This site on a thioredoxin from Nitrospirota posed a problem of polar chemistry. Serine and threonine hydroxyls, a glutamine and charges of both signs surrounded a few nonpolar side chains, and a binder covering such groups has to make up for the water it displaces.

The target sequence was: MANVTLLVSKSCAACPNAKTLWKGMRVKYSFSYREIDITSEAGQELAERHSIRAVPATLINGRLTFIGVPPRESAEKALQARAKPKPKKDETDD

The starting design, an 88-residue minibinder, was: MSEEERRVLELFREALEALKRHEPEHAEEFEKVYRRALRSRRPKRHIYILAIILGNLGERRPGSDYVSLEDAIEEARRLLAEIRAANQ

Predicted structure:
Amino acid sequence: MANVTLLVSKSCAACPNAKTLWKGMRVKYSFSYREIDITSEAGQELAERHSIRAVPATLINGRLTFIGVPPRESAEKALQARAKPKPKKDETDD
Amino acid sequence: MSEEERRVLELFREALEALKRHEPEHAEEFEKVYRRALRSRRPKRHIYILAIILGNLGERRPGSDYVSLEDAIEEARRLLAEIRAANQ
């Protein structure tokens, strides 16, 4: 199961857009999701390990995958490679 | 601690004072990391975090900001100059 970690900060104007993107992706895909403040001890360790110089930043399965708010298509492709799509609930008699 | 790192931390001390006046909600965030940088044998990792916070306050876009320590120093100087000019 894929793990998505979003690095954020309180001063980051673009970070709410990234949060909305990844939370929205959970409608279609099953993955674990967490937000880590870059000023926390865990956030600083991740930033050092991955040489992160800007937020928002996205790690997928511990690998730095995006800097900034990714395009929806790019985020979806990254999840398709690592997360199973959720079955879509069918309201019709298809 | 390198002479360059010491100079940037002096600039960040001034930035912290300015944050306390203009962006107090961010001053606590900045100060916590700043104090770690002062105690660290490897302050550069904390300096980059401080530069990220300053870049966010300067309305810089993520992903295009701060590719080097020199970029972080330049942005800190720019912020301080703007604050000083506003107080003249």

All structures and outcomes here were computed, and none was measured. Each variant was made from the parent, meaning the best design up to that point.

The first variant was I49->S + N56->Y, both in the binder's third helix. I49 had rested against target I38 and Q44, while N56 had hydrogen-bonded to target S9 and S11 and touched C12. The pair was predicted to weaken binding greatly, and no reliable complex emerged. Serine probably removed useful nonpolar surface, and tyrosine may have been too large to replace the amide.

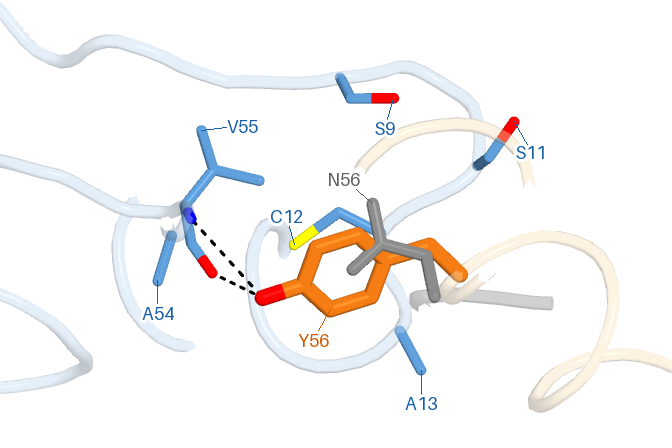
N56->Y is shown near target S9, S11 and C12, with the old side chain gray, the new one orange and target residues blue. The close-ups each come from a single predicted structure, whose polar contacts are dashed; some don't hold up in repeat predictions, and the text doesn't count them.

R45->H + H46->Q + I49->L changed the same helix, where R45 had formed a salt bridge with target E48, H46 had hydrogen-bonded to target Q44, and I49 had covered target I38 and Q44. This was a far poorer predicted binder, with no dependable placement. Histidine, shorter and mostly neutral, would struggle to keep the salt bridge, though any of the edits could have contributed.

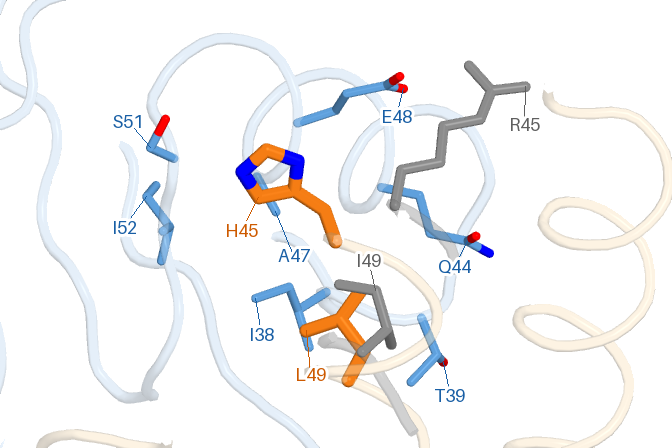
R45->H and I49->L are shown with target I38, Q44 and E48.

N56->M + L57->H replaced the amide bonded to target S9 and S11 and the loop leucine lying against S11. The edits were predicted to diminish binding. The new geometry was uncertain, but methionine's inability to reproduce the amide's hydrogen bonds offered a plausible cause.

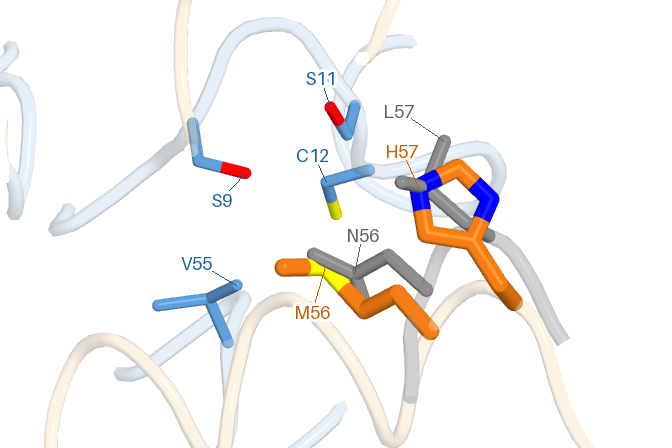
N56->M and L57->H appear beside target S9, S11, C12 and V55.

V33->S + R36->H + I49->K spanned the second and third helices. V33 had touched target T39, R36 had bonded to its backbone, and I49 had met target I38 and Q44. The variant was expected to be a much weaker binder and could not be placed reliably. Trading two nonpolar side chains for a hydroxyl and a charge may have made this face costly to bury.

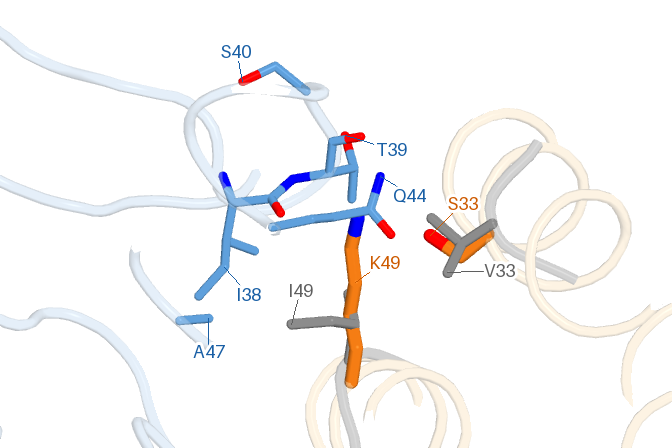
I49->K and V33->S are overlaid on the parent's pose near target I38, T39 and Q44.

V33->W + L57->I altered the residues resting on target T39 and S11, respectively. Together they were predicted to diminish binding sharply. No trustworthy contacts were available, but since both replacements were hydrophobic, the trouble more likely lay in size or branching.

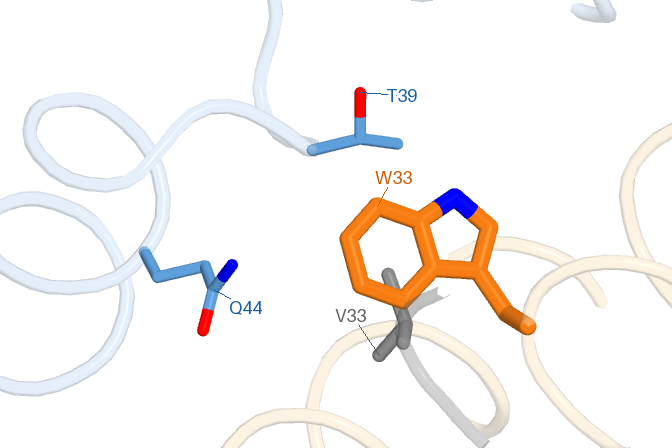
V33->W is drawn with target T39 and Q44.

E29->N + V33->Q + R36->N put amides along the second helix. All three old residues had contacted target T39, and E29 had also bonded to the backbone of target K10 while sitting near the like charge of target D37. The result was a far poorer predicted binder without a well-defined complex. Any relief of repulsion was apparently outweighed, perhaps by lost reach and packing.

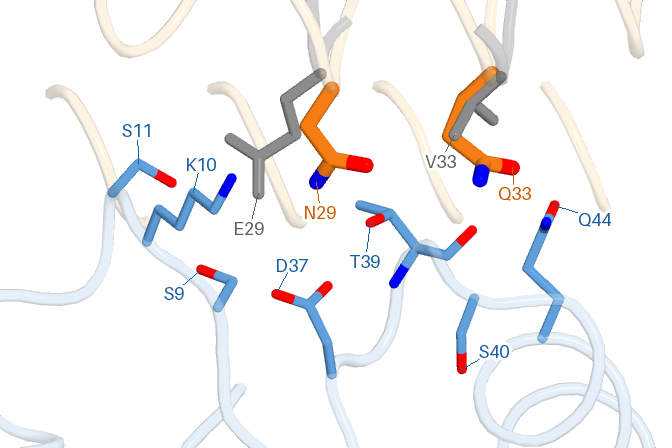
E29->N and V33->Q are superimposed on the parent's pose beside target K10, D37 and T39.

In Y48->L + P62->N, the third-helix tyrosine had leaned on target R53, and the loop proline had made no lasting contact. The variant was expected to be a weaker binder. L48 touched target A47 and R53, and binder R45 gained contact with target Q44, so the contacts did not explain the decline.

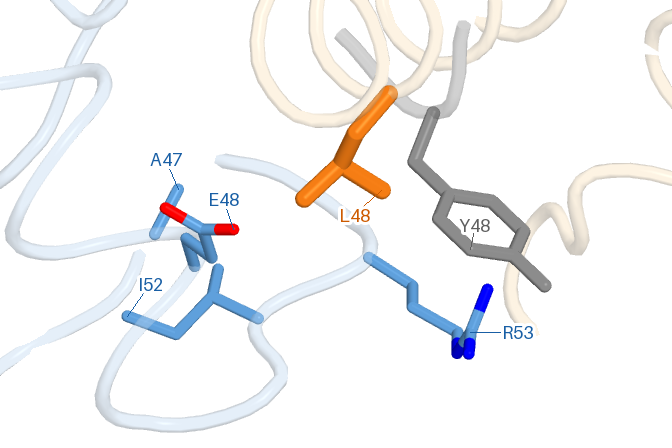
Y48->L is shown among target A47, E48, I52 and R53.

E29->I + L57->N + G63->S replaced the glutamate beside target K10 and T39, the leucine on target S11, and a loop glycine with no steady partner. It was predicted to weaken binding severely, leaving the binder's position unresolved. Isoleucine's side chain could not accept a hydrogen bond from the target backbone, which may have been part of the cost.

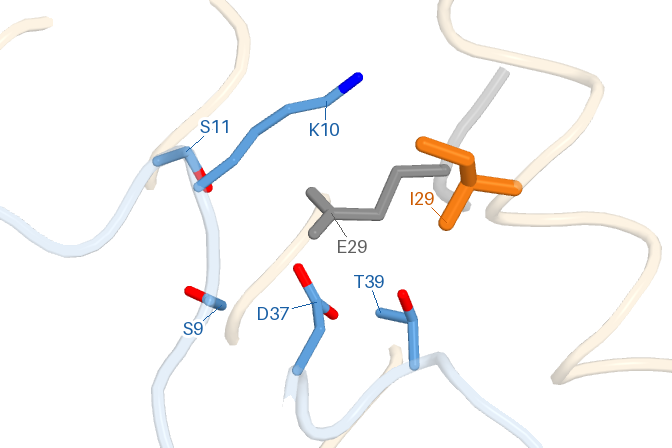
E29->I appears with target K10, D37 and T39.

P62->A + G63->S changed only loop residues that had lacked persistent contact with the target. This was a poorer predicted binder, and its bound arrangement was uncertain. Proline restricts the backbone and glycine permits unusual turns, so the original pair may have helped shape the loop.

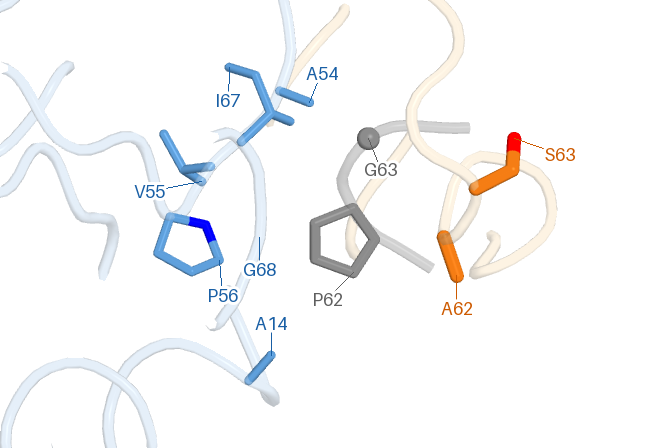
P62->A and G63->S are shown with target A54, V55 and P56.

E29->F + Y48->W + N56->Q enlarged the residues that had met target K10, R53 and the S9/S11 pair, respectively. The combination was predicted to diminish binding and gave no convincing complex. Phenylalanine lacked a hydrogen-bond acceptor, and glutamine's extra methylene may have carried the amide past the serines.

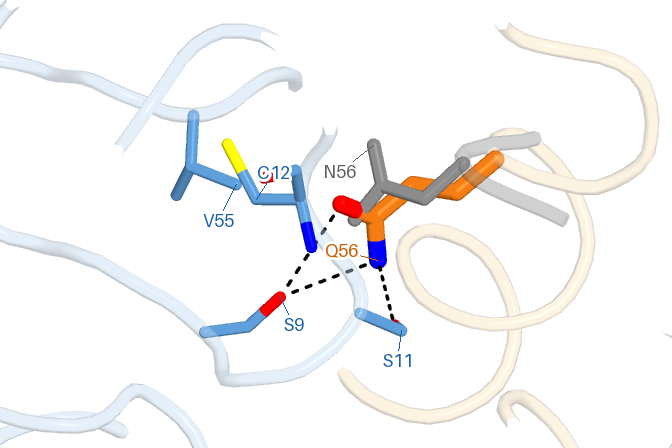
N56->Q is drawn beside target S9, S11 and C12.

E29->M + N56->I + L57->K changed the side chains bonded to the target's K10 backbone and its S9 and S11, along with the leucine against S11. A much weaker binder was expected. Its contacts could not be assigned, but losing two hydrogen-bonding groups at one polar target loop was a likely reason.

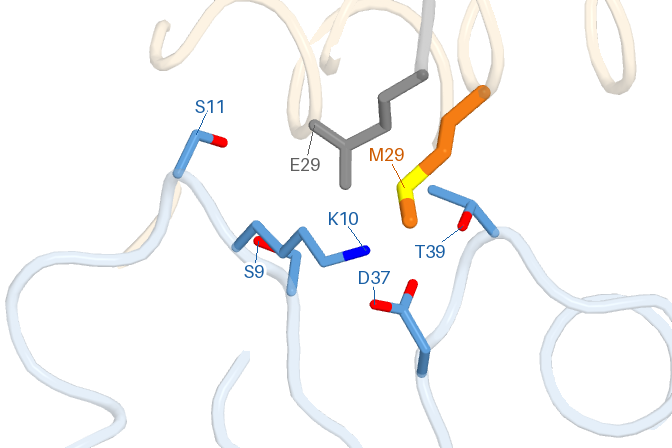
E29->M is shown near target S9, K10, S11 and T39.

L57->F + D65->G + V67->P lay in the loop after the third helix. L57 had touched target S11, whereas D65 and V67 had no stable partners. The variant was predicted to boost binding greatly and became the parent. F57 stayed against target S11, G65 and P67 grazed target R53, and binder E29 and R45 gained contact with target S9 and Q44, respectively. The ring may have covered the serine better, or glycine and proline may have settled the loop, but their effects were not separated.

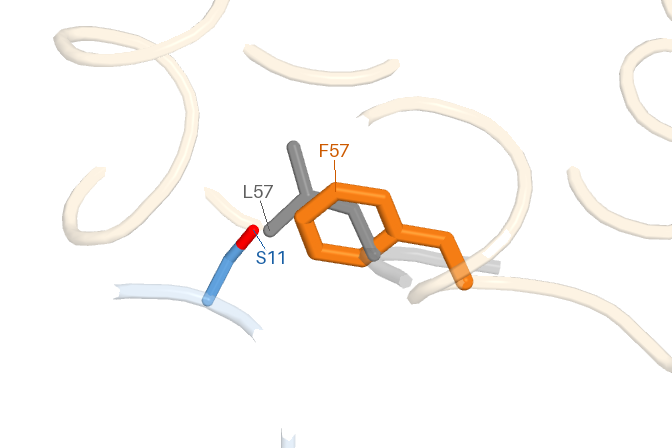
L57->F is shown with target S11.

On this parent, I49->Y + R60->F replaced the isoleucine against target I38 and Q44 and a loop arginine bonded to the backbone of target R53. It was a far poorer predicted binder, with no credible bound geometry. Tyrosine may have crowded the helix contact, and phenylalanine could not supply arginine's hydrogen bond.

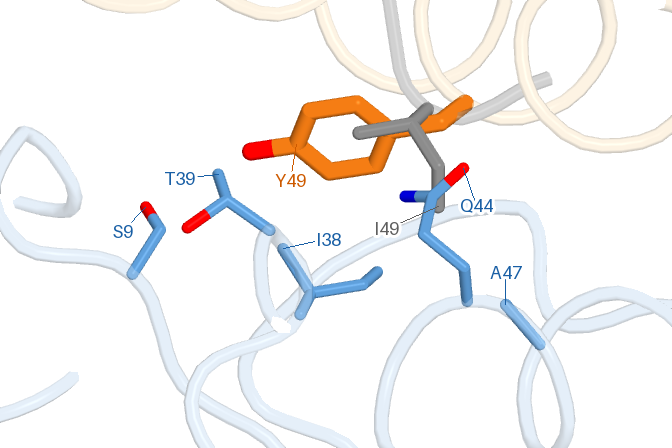
I49->Y appears among target I38, T39, Q44 and A47.

E59->G + Y66->K changed the same binder loop. E59 had made no steady contact, and Y66 had only brushed target R53. The pair was predicted to strengthen binding and was carried forward. G59 still had no partner and K66 only skimmed target S51 and R53, but elsewhere the binder's S64 backbone bonded to target R53, binder P67 met target S51, and D71 in the binder's fourth helix formed a salt bridge with R53. The benefit was therefore probably indirect, through a rearranged loop.

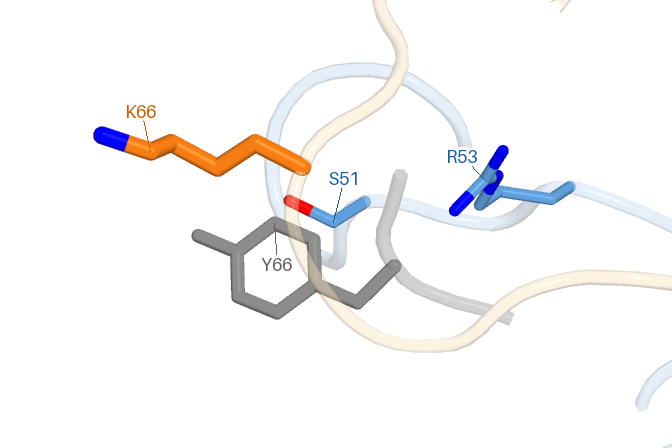
Y66->K is drawn with target S51 and R53.

In F57->M + P62->I + I83->L, F57 had covered target S11, P62 had come to rest on target A54, and I83 in the fourth helix had no regular contact. The edits were predicted to diminish binding greatly. I62 lay against target R53 and bonded to it through the backbone, and binder H26, R61 and G65 gained contacts. However, M57 lost hold of target S11, and binder N56 lost its bonds to target S9 and S11. Those losses plausibly outweighed the gains.

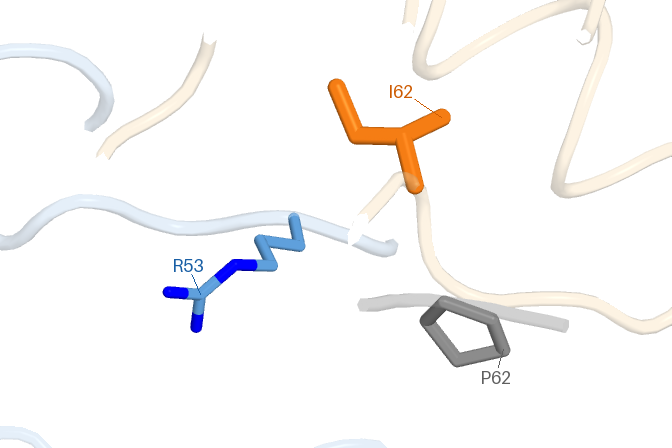
P62->I is shown at target R53, with the parent laid onto the variant's pose.

F57->M + P62->I changed the same contacts with target S11 and A54 while keeping binder I83. It too was expected to be a much weaker binder than the parent. Again I62 engaged target R53, M57 had no steady partner, and binder N56 lost both serine bonds. Binder I52 also parted from target V55. The decline thus did not require I83->L and probably arose from a shifted loop.

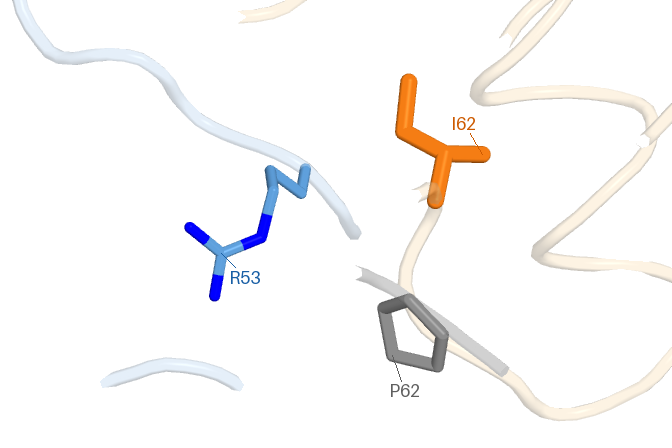
P62->I appears beside target R53, with the parent superimposed on the new pose.

H26->K + P62->I replaced a second-helix histidine touching target S11 and the proline on target A54. The variant was predicted to weaken binding markedly. K26 kept the S11 contact, I62 again met target R53, and binder R61 and G65 gained contacts with target A54 and R53, respectively. These contacts did not explain the loss. P62->I was the shared suspect in three large declines, although it was never tested alone.

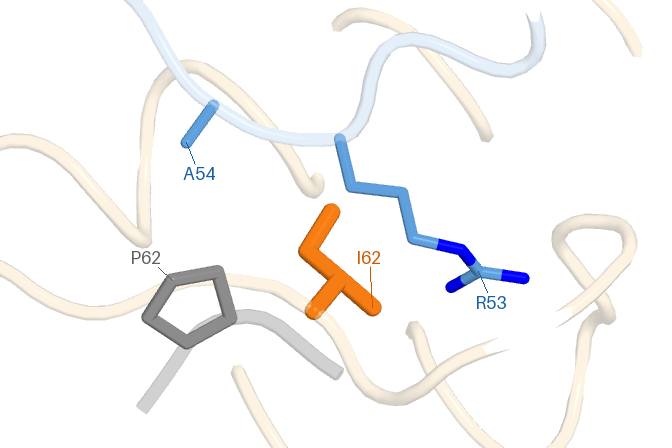
P62->I is shown with target R53 and A54.

The best design overall carried L57->F + E59->G + D65->G + Y66->K + V67->P and was a far better predicted binder than the start, with a confidently modelled interface.

Its sequence was: MSEEERRVLELFREALEALKRHEPEHAEEFEKVYRRALRSRRPKRHIYILAIILGNFGGRRPGSGKPSLEDAIEEARRLLAEIRAANQ

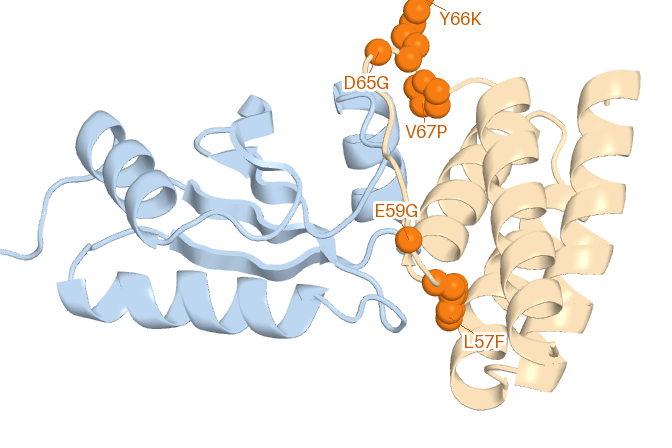
The whole final complex shows the target in pale blue, the binder in pale orange and the side chains that differ from the start as orange spheres.

The predictions favored well-placed polar groups supported by nonpolar packing, though grouped edits left each position's role an inference. At the target's S9 to C12 loop, they favored a short amide at binder N56, a carboxylate at E29 despite nearby target D37, and the rings of binder H26 and F57 against target S11. Binder V33, I49 and I52 supplied moderately sized, branched side chains over target T39, Q44 and the patch around I38, A54 and V55. Around these, binder R36 and H46 hydrogen-bonded to the target's T39 backbone and Q44, and binder R45 supplied a positive charge for target E48.

Along target S51 to V55, the predictions favored a binder loop with glycines at 59 and 65 and prolines at 62 and 67. In that arrangement binder R60 bonded to the target's V55 backbone, while the binder's S64 backbone and acidic D71 held target R53. They disfavored every combination that replaced binder E29, V33, I49, N56 or P62, even with similar residues, as well as loop changes that gained contacts at target R53 while giving up the hydrogen bonds to target S9 and S11.